The target was a type II toxin-antitoxin system RelE/ParE family toxin from Helicobacter.

Target sequence: MQLEIQAPAFKEIQKDFDRKTQEQIIEKLAYFAQNYESIIQTKNVEKLQNSDVYKYRLSLDIRAIFITYYEYENGIIVILSVTSRQNAYKSTKMQKYENLANDFLKSHKTPKKEIK

Starting nanobody (VHH) sequence: QVQLVESGGGLVQAGGSLRLSCAASGRGFSLYSVGWFRQAPGKEREIVGAILAYRTRAYYADSVRGRVTISRDYAQNTVYLQMNSLKPEDTAVYYCAAVEPTTGTVLVYPSDYDYWGQGTQVTVSS

The two are predicted to dock like this:
Amino acid sequence: MQLEIQAPAFKEIQKDFDRKTQEQIIEKLAYFAQNYESIIQTKNVEKLQNSDVYKYRLSLDIRAIFITYYEYENGIIVILSVTSRQNAYKSTKMQKYENLANDFLKSHKTPKKEIK
Amino acid sequence: QVQLVESGGGLVQAGGSLRLSCAASGRGFSLYSVGWFRQAPGKEREIVGAILAYRTRAYYADSVRGRVTISRDYAQNTVYLQMNSLKPEDTAVYYCAAVEPTTGTVLVYPSDYDYWGQGTQVTVSS
């Protein structure tokens, strides 16, 4: 799987975590993308209720909120948010995650064969 | 704070392949966007491709699309440029460059990058 961290999620990573933790977040997300098929089957990934939005446990206290999007031969893990465990489970955040997912999908409605 | 060293250049016949390496020293390289540039004699330095800190999918210049692949090894602090189907016009000094991103834009100009390697020569003979 390819990895794409959306601009709002990247801003959260820069703002909310120290530099060492930012490095760990990026490296763990890259590892998740490389090992998607095995990790998706674990308890570290769960589907958020009534949506195609998923949560991935980066650490005890950190969650990545993501969707998957498929372009021809390859899938993309699209990171919508990286936040605390507490925030990731708040019902008030579900609309935010759905809006972020829809914003990505609007810009990617037609599958592409080439990477730019 | 980061230092970059390219390696893997050399002489190769047309149609051949080379893998260039950009090894980084210093902490936090995983947070850097990395670009590969090349400069042929008498020409300006031009983008070959770039891999941003927040994605694994790379950007490629049209002149090399389909023939090159950029990949990143986080454990080794190294970014690779795999070049296949090499042509005499690919002859150049190849540079890697790095910048700590403040926005999510694709970085295609040399002035977008803060840190540069010394370069490695690639020569493609007919």

All structures and binding outcomes described here were predicted by computation, and none was measured.

The first variant combined S30H in CDR1 with P101Q in CDR3 (numbered sequentially along the chain), and its predicted affinity was lower than that of the starting design. Ser30 had only grazed the target's Glu23, Ile26 and Glu27, while Pro101 had rested against its Phe10. A flexible, polar glutamine may have suited that aromatic ring less well than proline, but the variant could not be placed reliably on the target.

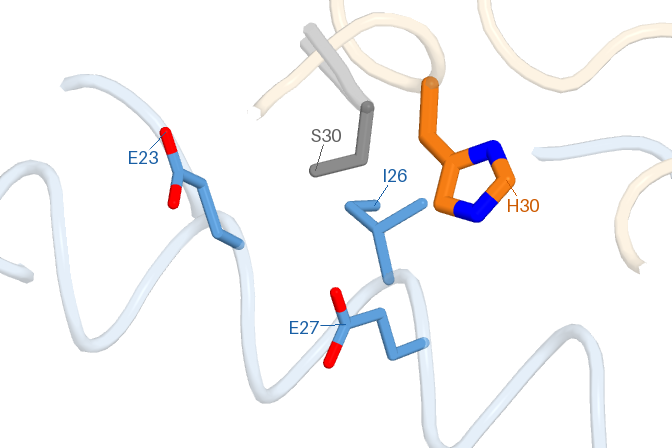
S30H near target Glu23, Ile26 and Glu27, with the old side chain in gray, the new one in orange and target residues in blue. Dashes in these pictures mark polar contacts in a single prediction; the discussion ignores those that don't recur across predictions.

Pairing L31D in CDR1 with T56W in CDR2 made predicted affinity far lower. In the parent sequence, Leu31 lay against target Arg19, Gln22 and Glu23, and Thr56 hydrogen-bonded to target Gln2 and Leu3, pairing backbone to backbone with the latter. The new binding mode was uncertain. Aspartate could have been repelled by Glu23, and tryptophan could have crowded the paired backbones.

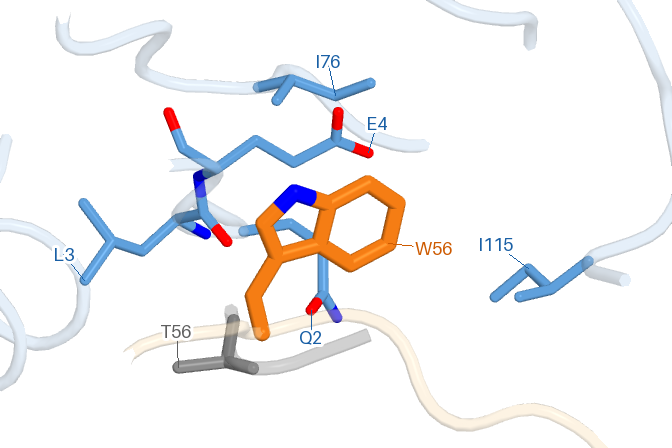
T56W, with the variant laid onto the earlier design's pose, beside target Gln2, Leu3, Glu4 and Ile76.

With L31I, R55S and R57T, predicted affinity was lower than for the parent sequence. The CDR2 replacements removed Arg55, which had leaned on target Glu4, and Arg57, which had formed salt bridges with target Glu4 and Glu71. Short, neutral side chains may have fallen short of these acids, and isoleucine changed the shape presented to the target helix. No dependable pose emerged to separate these possibilities.

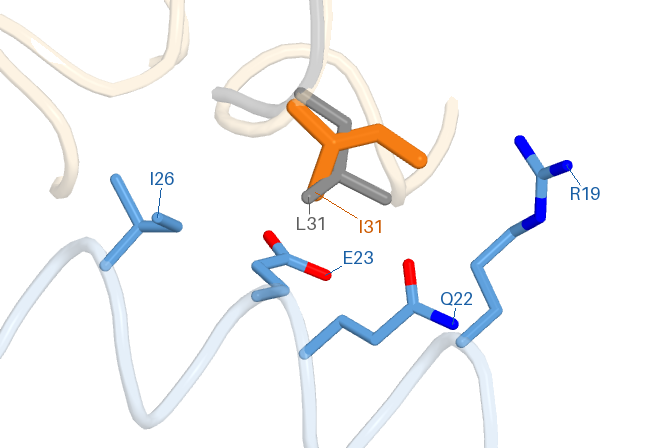
L31I beside target Arg19, Gln22, Glu23 and Ile26.

The next variant carried S30D, R55N and P101I, and it too had lower predicted affinity, leaving the starting design as the parent sequence. It added a negative charge near target Glu23 and Glu27, removed a positive one beside Glu4, and replaced the proline that met Phe10. A poorer charge match was plausible, although the new contacts could not be modelled with confidence.

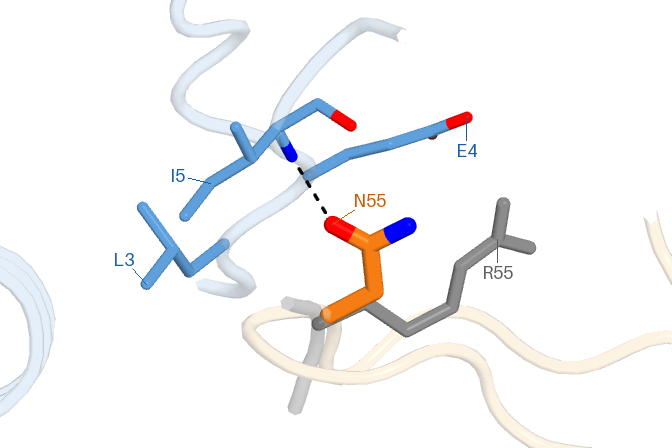
R55N alongside target Leu3, Glu4 and Ile5.

Y54H, a single replacement in CDR2, gave higher predicted affinity. Histidine kept the backbone hydrogen bond with target Ile5 and the contact with Phe10, but no longer packed against Ile5 as tyrosine had. The binder's Arg57 also lost its salt bridge to Glu4. These losses did not explain the gain, though the smaller ring may have fitted more comfortably. His54 entered the parent sequence.

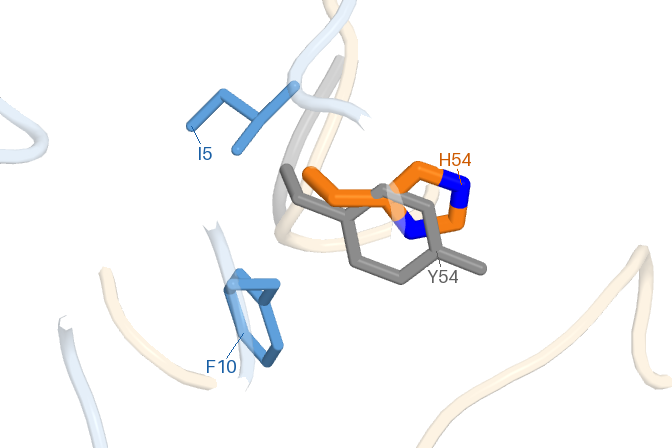
Y54H with target Ile5 and Phe10.

Against this new parent sequence, L31T, R57Y and T102V together lowered predicted affinity. Thr31 retained target Gln22 and Glu23 but lost Arg19. Arg57 had made a backbone hydrogen bond to target Gln2 and salt bridges with Glu71 and Glu114, whereas Tyr57 lay against Gln2 and hydrogen-bonded to Glu4. The binder's Thr56 gained contact with Ala30 but lost its bond to Gln2, and position 102 made no lasting contact in either form. No single replacement could be blamed.

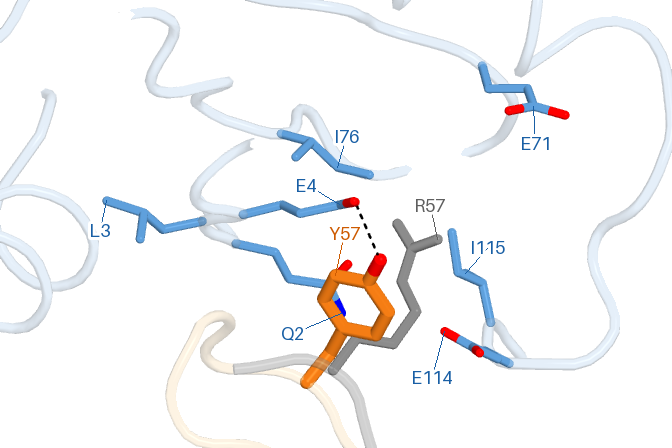
R57Y among target Gln2, Glu4, Glu71 and Glu114.

Predicted affinity was far lower after the CDR1 replacements G28A and Y32N. Ala28 preserved the backbone hydrogen bond to target Glu23, Asn32 lost tyrosine's faint contact with target Arg19, and the binder shifted on the target. Such modest local changes did not account for so large a drop, which may have reflected an altered loop shape.

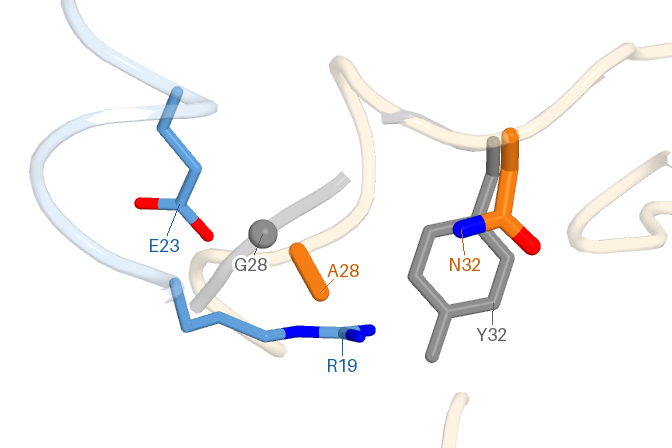
G28A and Y32N near target Arg19 and Glu23.

R27N with L31M, also in CDR1, left predicted affinity essentially unchanged. Position 27 stayed at the fringe, brushing target Glu23 and now Arg19 too. Methionine kept leucine's contact with target Gln22 but exchanged Arg19 and Glu23 for Phe10 and Ile26. Another hydrophobic side chain thus seemed tolerable here, but the parent sequence was retained.

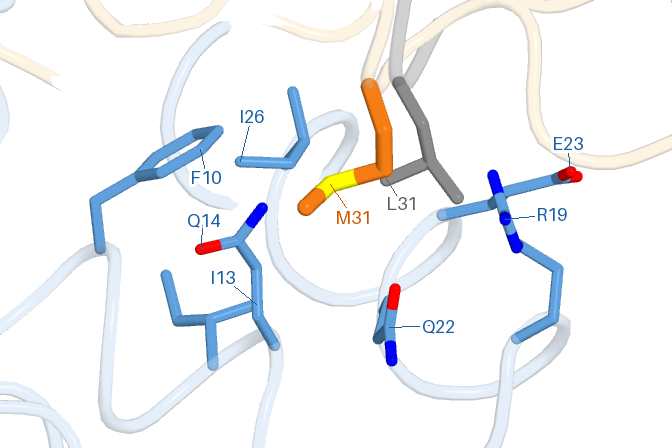
L31M amid target Phe10, Arg19, Gln22, Glu23 and Ile26.

A variant bearing G28E, L31T and A53T had far lower predicted affinity. Glutamate introduced an acid where Gly28 had bonded to the acidic target Glu23, and Thr31 offered less hydrophobic surface than leucine. In CDR2, Thr53 added a branch where alanine had sat against target Phe10. Any of these could have hurt, and the predicted complex was too uncertain to say which.

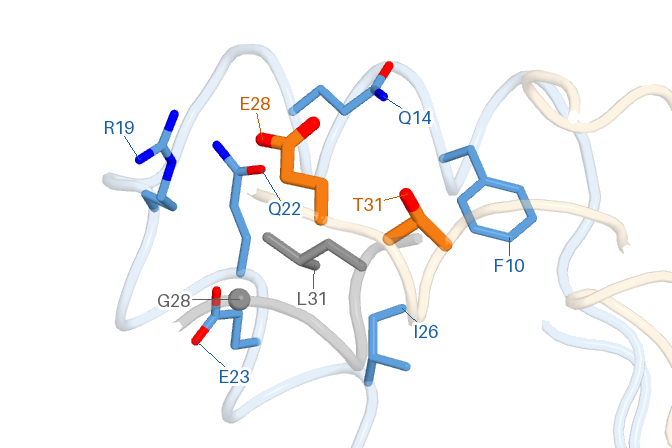
L31T and G28E with target Phe10, Arg19, Gln22 and Glu23.

When R57Y was combined with T103D in CDR3, predicted affinity was higher. Tyr57 again traded arginine's salt bridges for packing against target Gln2 and a hydrogen bond to Glu4, and the binder's Thr56 again reached Ala30, this time without losing its bond to Gln2. Thr103 had touched target Lys11, while Asp103 had no stable partner, although its charge may have suited the nearby lysine. The contrast with the earlier R57Y variant showed how much the accompanying replacements mattered. Both Tyr57 and Asp103 were carried forward.

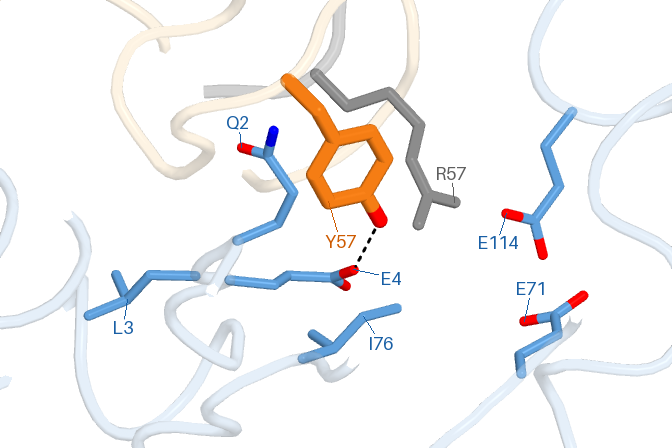
R57Y beside target Gln2, Leu3, Glu4, Glu71 and Glu114.

The CDR3 replacements E100Y, V106T and L107G raised predicted affinity further. Glu100 had formed a salt bridge with target Arg19; Tyr100 instead lay against Gln14 and Arg19 and hydrogen-bonded to Gln22. Tyrosine can suit such long polar residues by offering both a flat ring and a hydroxyl. Thr106 lost valine's contact with target Glu114, and position 107 stayed out of steady contact.

Elsewhere, the binder's Leu31 reached Ile26, its Tyr57 reached Ile76, and its Asp103 formed a salt bridge with Lys11. Tyr100 was a plausible contributor but was not tested alone, and all three replacements joined the parent sequence.

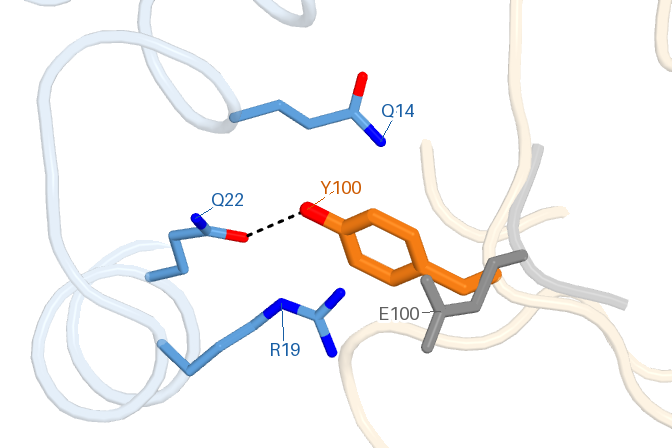
E100Y with target Gln14, Arg19 and Gln22.

H54F on its own resulted in lower predicted affinity. Phenylalanine kept the backbone bond with target Ile5 and the contact with Phe10, and it added packing against Ile5, much like the original tyrosine. More contact was therefore no guarantee of improvement. Histidine had now outperformed both larger rings, suggesting that its size or its polar nitrogens suited this strand edge.

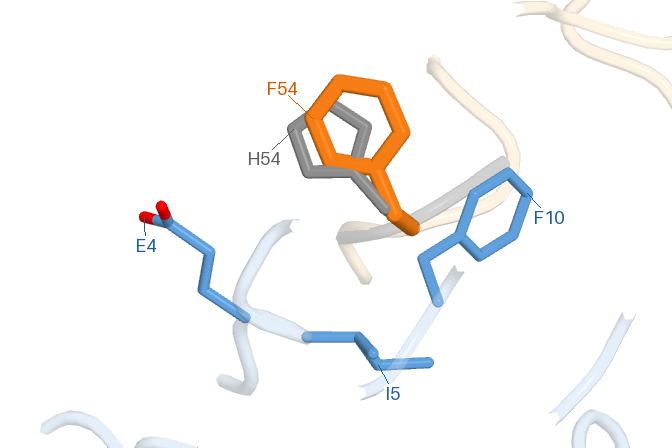
H54F next to target Glu4, Ile5 and Phe10.

For Y32W in CDR1, predicted affinity was lower than for the parent sequence. Tyr32 had only skimmed target Arg19, and tryptophan found no lasting contact, while the neighbouring Leu31 lost its hold on target Ile26. Tyr32 may therefore have acted indirectly, by positioning the loop, which would also fit the earlier variant containing Y32N.

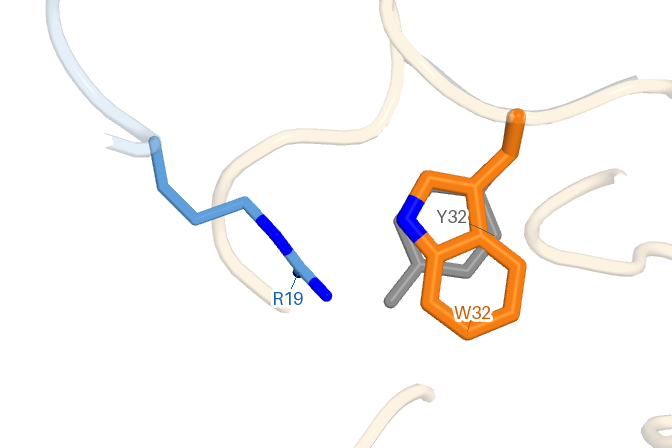
Y32W near target Arg19.

The CDR2 replacement A53N led to lower predicted affinity. Asparagine still touched target Phe10, but the binder moved. Its Arg27 gained a salt bridge with Glu27, and its framework residue Tyr74 met Leu3 and Ile5. In exchange, its Gly28 lost the bond to Glu23, and its Ser30 lost both a hydrogen bond and packing with Glu27. The larger, polar side chain apparently could not sit against Phe10 without displacing CDR1.

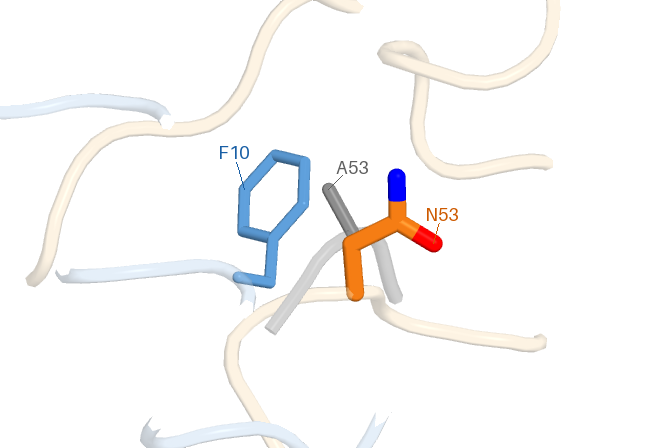
A53N beside target Phe10, with the old binder laid onto the new pose.

Combining H54Y with Y57S produced a variant of far lower predicted affinity. Tyr54 made the same contacts as histidine with target Ile5 and Phe10. Ser57 offered only a backbone hydrogen bond to target Gln2, where tyrosine had covered Gln2 and Ile76 and bonded to Glu4. Losing that ring probably added to the cost of undoing Y54H, though the two effects were not separated.

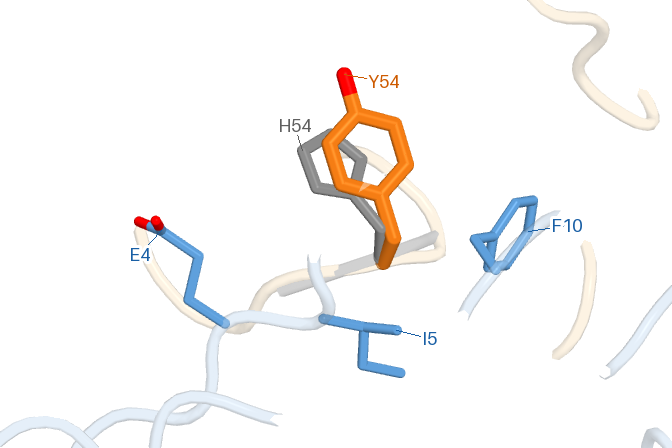
H54Y alongside target Glu4, Ile5 and Phe10.

With G28H and Y57F, predicted affinity was higher than for the parent sequence. Gly28 had offered only its backbone to target Glu23, whereas His28 hydrogen-bonded to that residue and rested against Arg19 and Lys20. Phe57 gave up the hydrogen bond to target Glu4 but packed across Gln2, Leu3, Glu4 and Ile76, suggesting that the ring mattered more than the hydroxyl. The binder's Leu31 also regained Arg19. Both replacements were kept, with their individual shares unresolved.

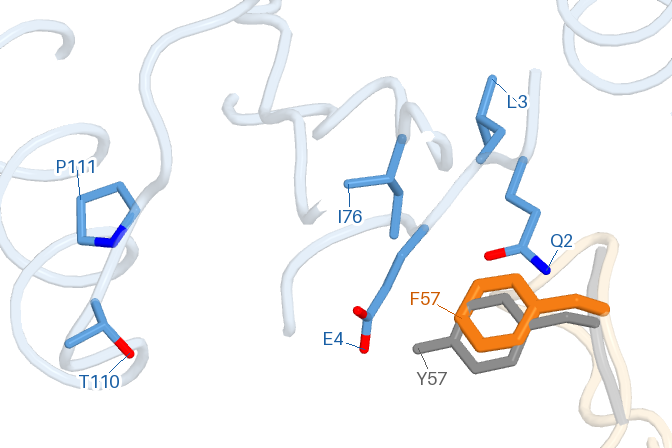
Y57F among target Gln2, Leu3, Glu4 and Ile76.

That variant was the best overall, with a confidently modelled interface and far higher predicted affinity than the starting design. It carried G28H, Y54H, R57F, E100Y, T103D, V106T and L107G.

Final sequence: QVQLVESGGGLVQAGGSLRLSCAASGRHFSLYSVGWFRQAPGKEREIVGAILAHRTFAYYADSVRGRVTISRDYAQNTVYLQMNSLKPEDTAVYYCAAVYPTDGTTGVYPSDYDYWGQGTQVTVSS

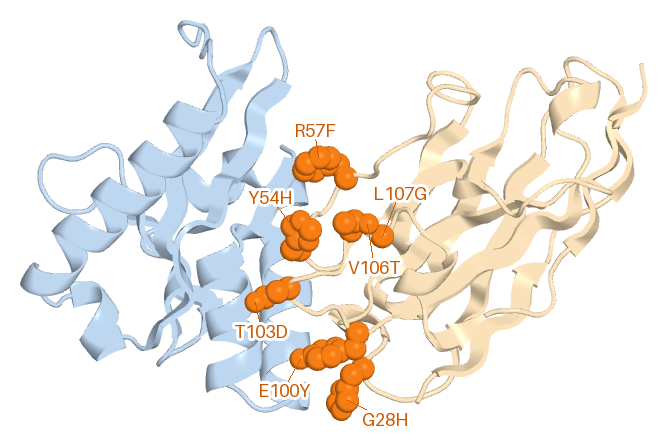
The whole final complex, with the target in pale blue, the binder in pale orange and side chains that differ from the start as orange spheres.

Taken together, the predictions favored a binder whose CDR2 paired with the target's N-terminal strand, through backbone bonds from His54 to Ile5 and from Thr56 to Leu3. Around this pairing they favored a small alanine at 53 against target Phe10, histidine over larger rings at 54, and an aromatic residue at 57 spanning the strand and Ile76, while Arg55 supplied a positive charge for target Glu4.

On the target's helices, the favored design placed histidine at 28 and serine at 30 to hydrogen-bond with Glu23 and Glu27, a hydrophobic residue at 31 reaching Ile26, and the framework Tyr74 against Glu27 and Ala30. From CDR3, it set tyrosine at 100 among Gln14, Arg19 and Gln22, proline at 101 against Phe10, and an acid at 103 opposite Lys11. Several of these residues were changed only in combination, and Tyr74 was never varied.

The clearest predicted penalties, isolated by single replacements, were for asparagine at 53, phenylalanine or tyrosine at 54, and tryptophan at 32. With less certainty, the predictions also disfavored acids at 28, 30 or 31 near the target's glutamates, threonine at 31, a bulky residue at 56, short polar side chains at 55 or 57, and loss of the proline at 101.